# Reshaping a nanobody against a SnoaL-like protein

The nanobody covers a patch of helices and adjoining loops on a SnoaL-like domain-containing protein from Actinomycetospora, a surface rich in small side chains. Every structure and every effect on binding described here is computed, not measured.

Target sequence: MSSSEAVAVARRLYEGFAARDTAAIGAMLHPEVRVYQAGDLPWAGTYEGPAGVGEFLRALLGHVDPRVEIVDLFAAGDAVVQIGRSRGKALATGRPFDASEVHVLRIRDGLVARFEAFVDVAAFRRALS

Starting nanobody: EVKLVESGGGLVQPGGSLRLSCAASGSSSYIFRMGWYRQTPGKQRDLVADILSDGRTNYGDSVKGRFTISRDNTKNTVYLQMNSLKPEDTAVYYCYGIKLLSAAYWGQGTQVTVSS

Modelled complex:
Amino acid sequence: MSSSEAVAVARRLYEGFAARDTAAIGAMLHPEVRVYQAGDLPWAGTYEGPAGVGEFLRALLGHVDPRVEIVDLFAAGDAVVQIGRSRGKALATGRPFDASEVHVLRIRDGLVARFEAFVDVAAFRRALS
Amino acid sequence: EVKLVESGGGLVQPGGSLRLSCAASGSSSYIFRMGWYRQTPGKQRDLVADILSDGRTNYGDSVKGRFTISRDNTKNTVYLQMNSLKPEDTAVYYCYGIKLLSAAYWGQGTQVTVSS
Repeated sequence: MSSSEAVAVARRLYEGFAARDTAAIGAMLHPEVRVYQAGDLPWAGTYEGPAGVGEFLRALLGHVDPRVEIVDLFAAGDAVVQIGRSRGKALATGRPFDASEVHVLRIRDGLVARFEAFVDVAAFRRALS
Repeated sequence: EVKLVESGGGLVQPGGSLRLSCAASGSSSYIFRMGWYRQTPGKQRDLVADILSDGRTNYGDSVKGRFTISRDNTKNTVYLQMNSLKPEDTAVYYCYGIKLLSAAYWGQGTQVTVSS
């Protein structure tokens, strides 16, 4: 798979997330997909398989209503890197957040096999408090 | 409870063909994604092919052009036509199915052996 094809897969994933389109997201997932969210957050940790992605989305969207702004999206070796911002409000408090973020994705067989998220944890924690 | 039943495995000579099938029962709705993984002893499982309920397909690189996946949504059944088989294709082939964002359901596996 070419670098441009891998970036295109990643872009479609972000489009699916922005639309909250679970069928579009699900169609792009490798059966052995793994999600990792770094940091001391209620949706942190490792999530295995398509069911794990469902758990991750429920945990995330149960606490915050984030919108991802992609600043840059590019291939780096066998990874696709997203640099951007996550903006929105915490559901319980109504407080806004505007957090820098980096995502590292791995694409296998045209499907998202790995998604690792690294964020400005303090920005989220201020909103959740 | 979704149950997956494979059939069609066996022994075949190099260059030969086999057709696997896998029927899903116990689901009130279409299985969103159905397909096949294969595993040789001591190695990681490889994606062979899968197919979505809308007909979109995905193939592992080692089988592109030789294997064809198809499905019959009315029977919740997936088929794998394996042509131009090579000794490297020898493995246990596991049918799997995934409802949207769910745990995977797995069959018991069927042995495919490609040997002279």

Numbering runs sequentially along each chain, with no antibody scheme. All replacements are in the nanobody, and each variant is built on and compared with the incumbent, the best design so far.

## D to Y at position 50, L to M at position 100

D50 in CDR2 grazes target P31 and L111, while L100 in CDR3 rests on target T22 and A23. What happens when they become tyrosine and methionine?

The variant is far less likely to bind, by the model. It has no reliable placement, and neither replacement can be blamed alone.

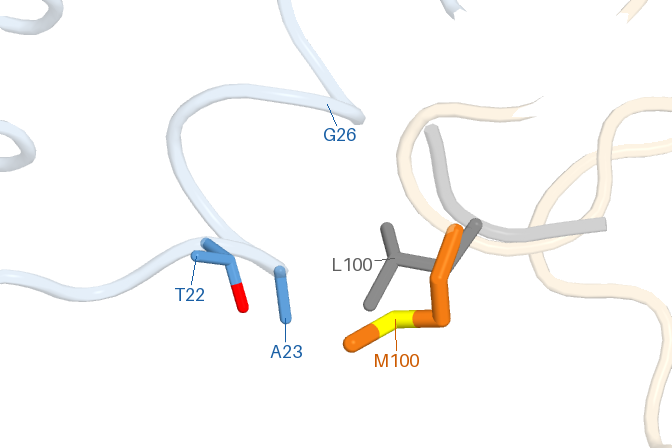
L to M at position 100 beside target T22, A23 and G26, with the old side chain gray, the new one orange and target residues blue. Dashes in these pictures mark polar contacts in a single prediction; the description keeps to bonds found in a majority of the models.

## I to L at position 31

I31 in CDR1 makes no lasting contact with the target. Does its isomer leucine change anything?

A stronger binder is expected, and it becomes the incumbent. L31 also stays off the target, but nanobody F32 gains target A23 and nanobody L101 gains target V53. Some other contacts lapse, including an unfavorable approach of framework D61 to target D109. The loop may settle differently.

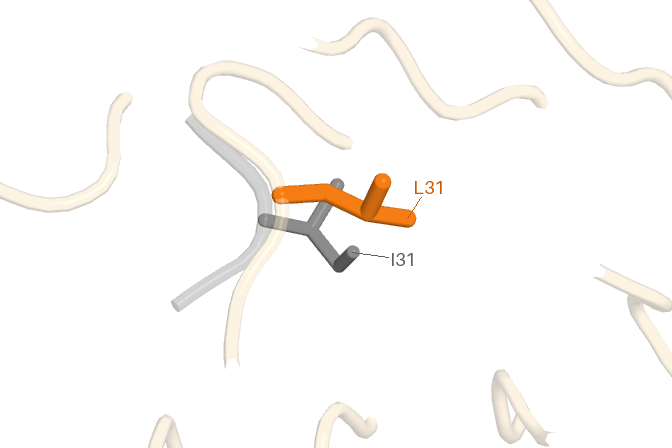
I to L at position 31, with no target residue close enough to draw.

## S to G at position 102

The backbone of S102 in CDR3 hydrogen-bonds to that of target A51. What if glycine removes the side chain?

Binding is more likely, by the model, and G102 is kept. The backbone bond persists, and framework Y37 gains a hydrogen bond to target D109. Glycine may let the loop fit with less strain.

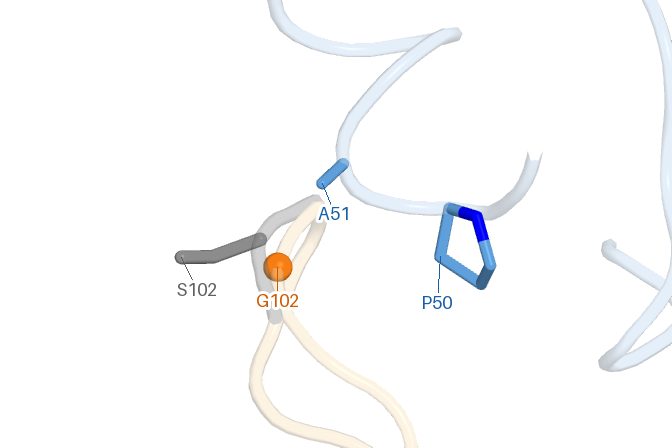
S to G at position 102, near target P50 and A51.

## Y to S at position 30

Y30 in CDR1 has no consistent partner on the target. How does the smaller serine fare?

This variant is expected to be a stronger binder and takes over as incumbent. S30 finds no partner either, and the new Y37 bond disappears, so the contacts do not explain the gain.

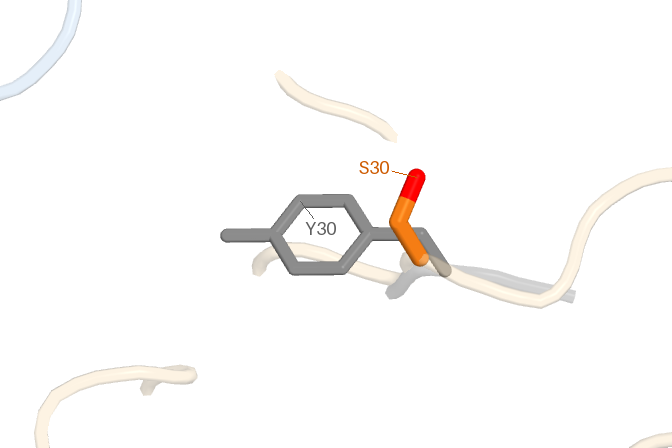
Y to S at position 30, with no target residue close enough to draw.

## R to L at position 33

In the incumbent, R33 of CDR1 hydrogen-bonds to the backbone of target A27. Can leucine take its place?

By the model, binding becomes far less likely. No dependable pose emerges, plausibly because leucine's side chain cannot donate hydrogen bonds.

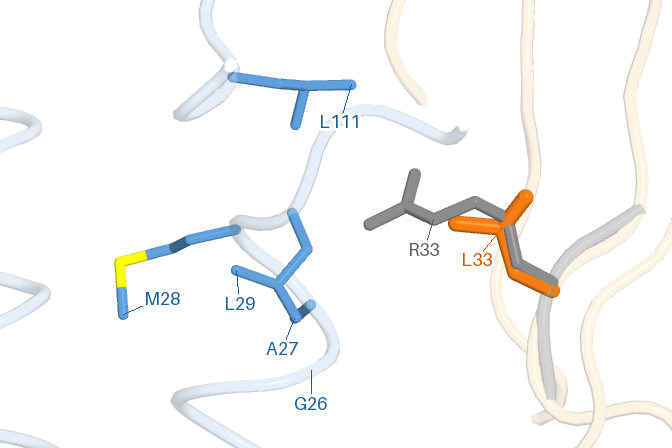
R to L at position 33, laid onto the earlier pose near target G26, A27, M28, L29 and L111.

## N to W at position 58, L to M at position 101

N58 in CDR2 brushes target D109 and L111, and L101 in CDR3 lies against target T22, V53 and G54. What do tryptophan and methionine do there?

A much weaker binder is expected, and its placement is uncertain. Either replacement could disturb the fit.

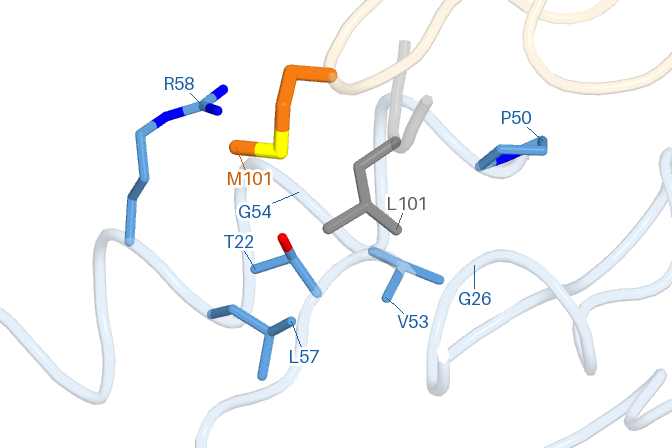
L to M at position 101, laid onto the earlier pose near target T22, G26, P50, V53, G54, L57 and R58.

## N to R at position 58

What if nanobody N58, still skimming target D109 and L111, becomes arginine?

The variant is about as likely to bind, by the model, so the incumbent stays. The arginine hydrogen-bonds to the target's D109 backbone and leans on its L111, but framework Y37 loses target P31, perhaps cancelling the benefit.

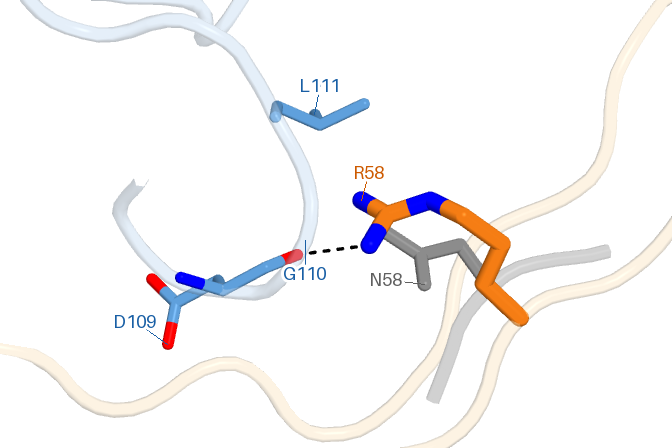
N to R at position 58, near target D109, G110 and L111.

## R to S at position 56, N to R at position 58

R56 in CDR2 only just reaches target A27. What happens when it becomes serine while the lightly engaged N58 again becomes arginine?

The pair is expected to give a stronger binder, and both are kept. S56 has no steady contact, while nanobody R58 meets target L111 and takes over from R33 in bonding to the target's A27 backbone. Framework L47 gains a backbone hydrogen bond to target D109, and framework W106 reaches target P31, though nanobody D46 nears the like-charged D109. Since arginine alone makes little difference, replacing R56 seems to matter, perhaps by relieving crowded positive charge.

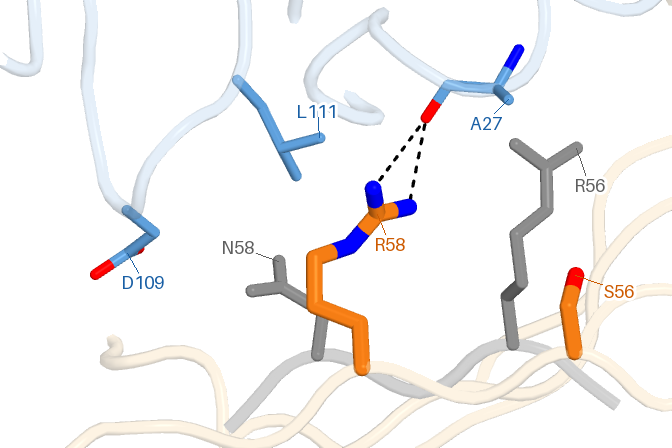
R to S at position 56 and N to R at position 58, near target A27, D109 and L111.

## L to N at position 101

Nanobody L101 sits against target T22, V53 and G54. How does asparagine, similar in size but polar, compare?

It leaves the nanobody far less likely to bind, by the model, and without a settled pose. This largely nonpolar spot probably cannot repay an amide for shedding water.

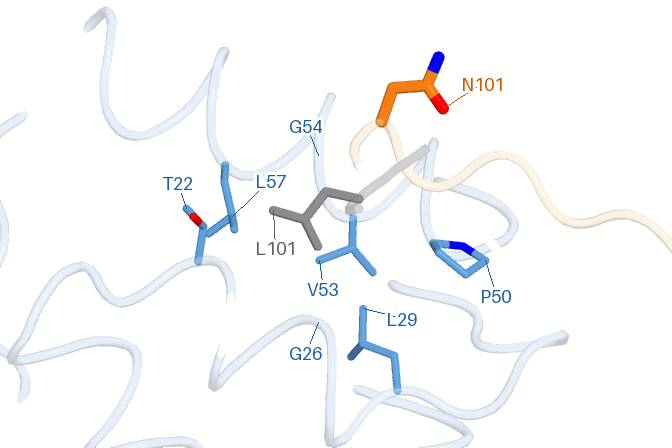
L to N at position 101, laid onto the earlier pose near target T22, G26, L29, P50, V53, G54 and L57.

## R to Y at position 33

Nanobody R33 now hydrogen-bonds to the target backbone at G26 and L29. Can tyrosine serve there?

The variant is expected to be a far weaker binder and cannot be placed reliably. A hydroxyl on a rigid ring presumably cannot mimic arginine's flexible, branched donor group.

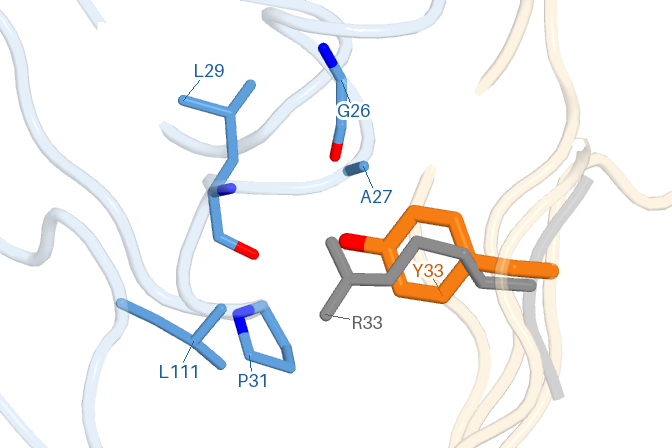
R to Y at position 33, laid onto the earlier pose near target G26, A27, L29, P31 and L111.

## G to F at position 102

Nanobody G102 pairs with target A51, backbone to backbone. What does phenylalanine bring?

Binding is much less likely, by the model. The pose is uncertain, but so close an approach probably leaves little room for a ring.

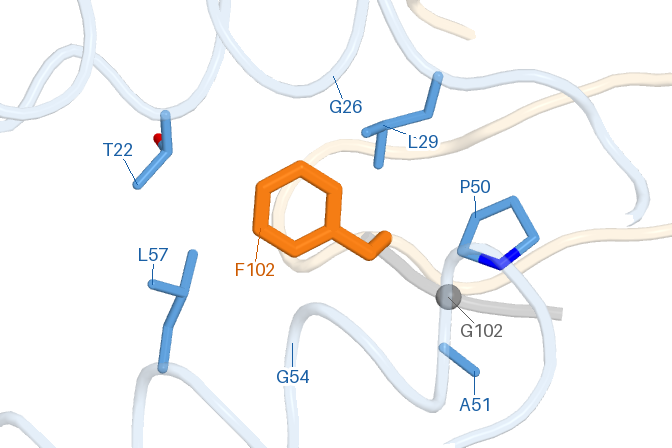
G to F at position 102, near target T22, G26, L29, P50, A51, G54 and L57.

## R to D at position 33

What if nanobody R33, bonded to the backbone of target G26 and L29, becomes aspartate?

The expected result is a far weaker binder with no trustworthy pose. Short and negative, aspartate likely offers the target's carbonyl oxygens nothing.

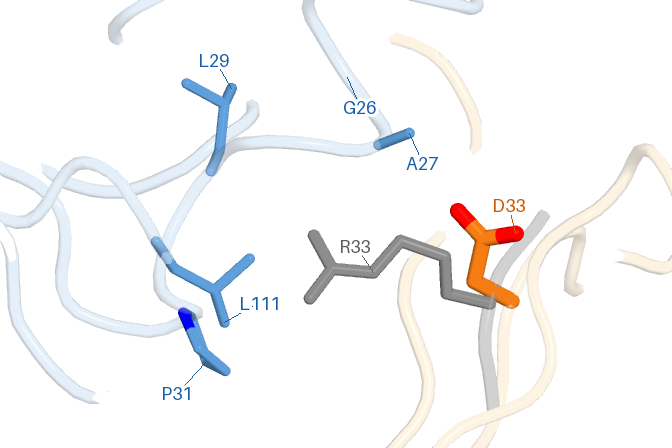
R to D at position 33, laid onto the earlier pose near target G26, A27, L29, P31 and L111.

## L to Y at position 101

How does the larger tyrosine fare where nanobody L101 meets target T22, V53 and G54?

This variant is far less likely to bind, by the model. Yet Y101 keeps those partners, adds target I25, G26, L29 and L57, and hydrogen-bonds to the target backbone at T22 and G26. Meanwhile nanobody F32 loses target A23 and G26, and R33 trades target G26 for A27. The ring may win its contacts by displacing CDR1.

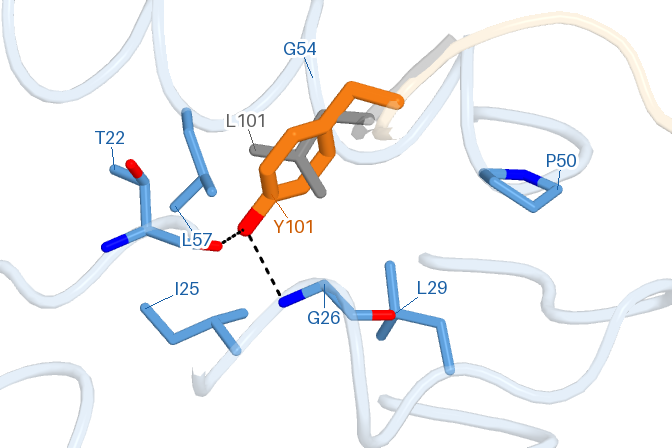
L to Y at position 101, near target T22, I25, G26, L29, P50, G54 and L57.

## L to E at position 101

Can glutamate stand in for nanobody L101 against target T22, V53 and G54?

A far weaker binder is expected. No clear pose forms, probably because burying a charge here is costly.

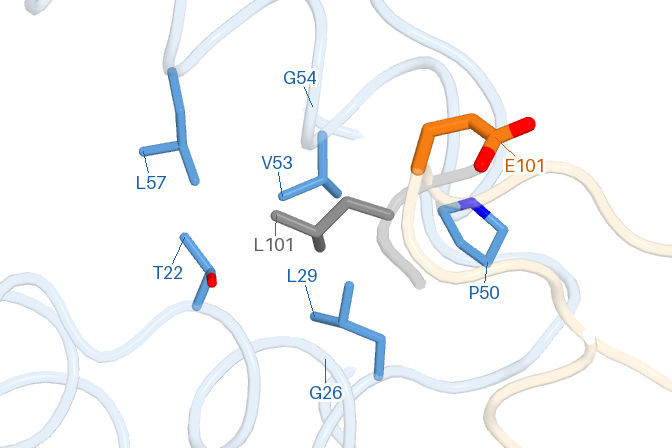
L to E at position 101, laid onto the earlier pose near target T22, G26, L29, P50, V53, G54 and L57.

## L to Q at position 101

What about uncharged glutamine in place of L101 on that same target patch?

By the model, it too makes binding far less likely, with no firm placement. Polarity, even without charge, appears unwelcome.

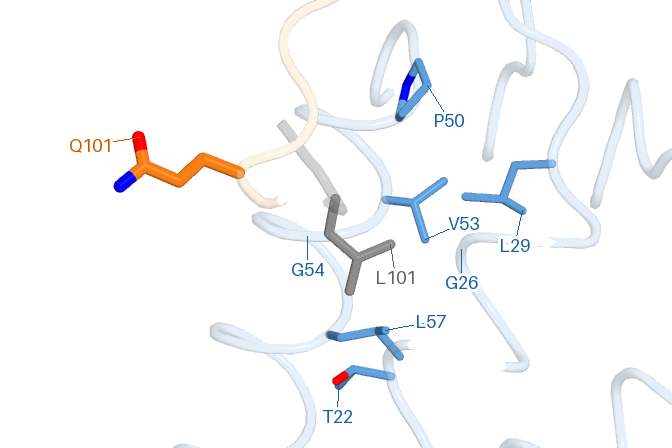
L to Q at position 101, laid onto the earlier pose near target T22, G26, L29, P50, V53, G54 and L57.

## R to N at position 58, G to S at position 102

Nanobody R58 engages target A27 and L111, and G102 bonds to target A51. What follows from restoring both starting residues?

The variant is expected to be a weaker binder. S102 keeps the backbone bond, but N58 merely grazes target L111. Nanobody L47 loses its bond to target D109, and L101 loses target G54. These losses may explain the decline, though the replacements' shares cannot be separated.

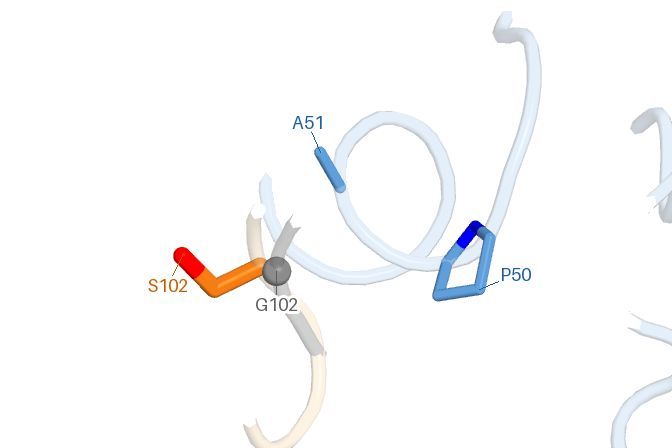
G to S at position 102, near target P50 and A51.

## L to H at position 100

Nanobody L100 now only skims target T22, A23 and G26. Does histidine make a difference?

The nanobody becomes far less likely to bind, by the model. H100 settles on target A23, which nanobody F32 loses. They may compete, although that hardly explains so large a drop.

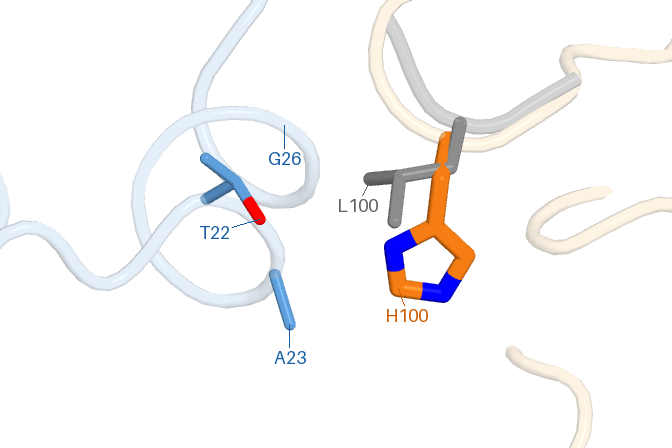
L to H at position 100, near target T22, A23 and G26.

## Y to L at position 96

Y96 in CDR3 rests against target P31. How does leucine compare?

It is expected to make a stronger binder and is kept. L96 still covers P31, and framework Q44 gains a hydrogen bond to target R108, while nanobody R33 loses target G26 and nanobody R58 loses target L111. The smaller side chain may let the framework settle closer.

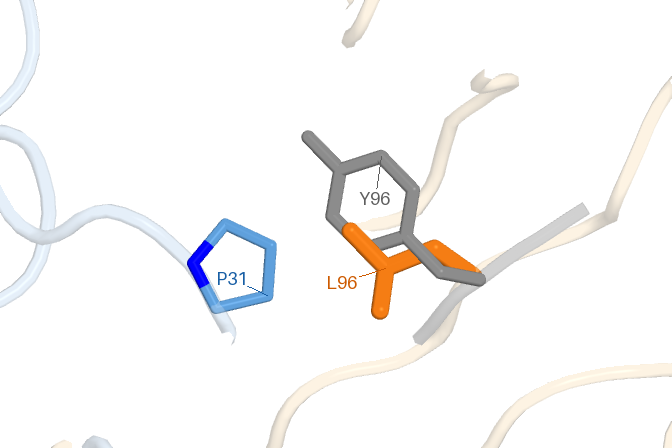
Y to L at position 96, beside target P31.

## The resulting design

The best design carries S30, L31, S56, R58, L96 and G102. It is expected to be a far stronger binder than the start, and its interface is predicted with confidence.

Final nanobody: EVKLVESGGGLVQPGGSLRLSCAASGSSSSLFRMGWYRQTPGKQRDLVADILSDGSTRYGDSVKGRFTISRDNTKNTVYLQMNSLKPEDTAVYYCLGIKLLGAAYWGQGTQVTVSS

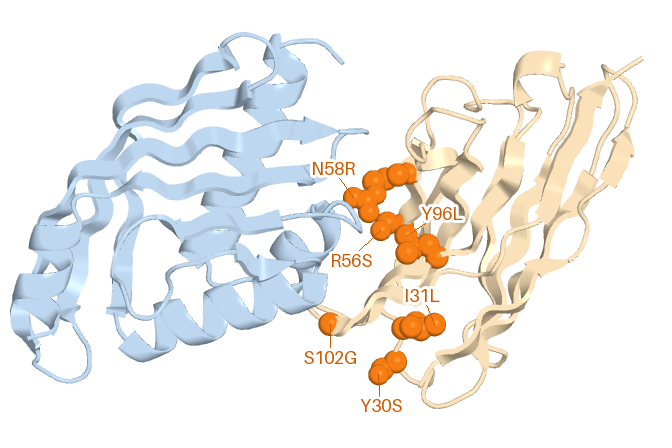
The final complex, with the target pale blue, the nanobody pale orange and side chains that differ from the start as orange spheres.

## What does this target want from a binder?

The predictions favor hydrogen bonds to its exposed backbone. Arginine at nanobody position 33 reaches target L29, arginine at 58 (accompanied by serine at 56) reaches target A27, and glycine at 102 pairs with target A51. Framework Q44 and L47 add bonds to target R108 and D109.

They also favor well-fitted nonpolar side chains: nanobody F32 over target A23, G26 and A27, leucine at 101 against target T22 and G54, and nanobody Y37, L96, I98 and W106 around target P31. Serine at 30 and leucine at 31 apparently help indirectly.

They disfavor leucine, tyrosine or aspartate at 33, polar residues or tyrosine at 101, a bulky ring at 102, and histidine at 100. As tyrosine at 101 shows, more contacts at one position need not mean stronger predicted binding.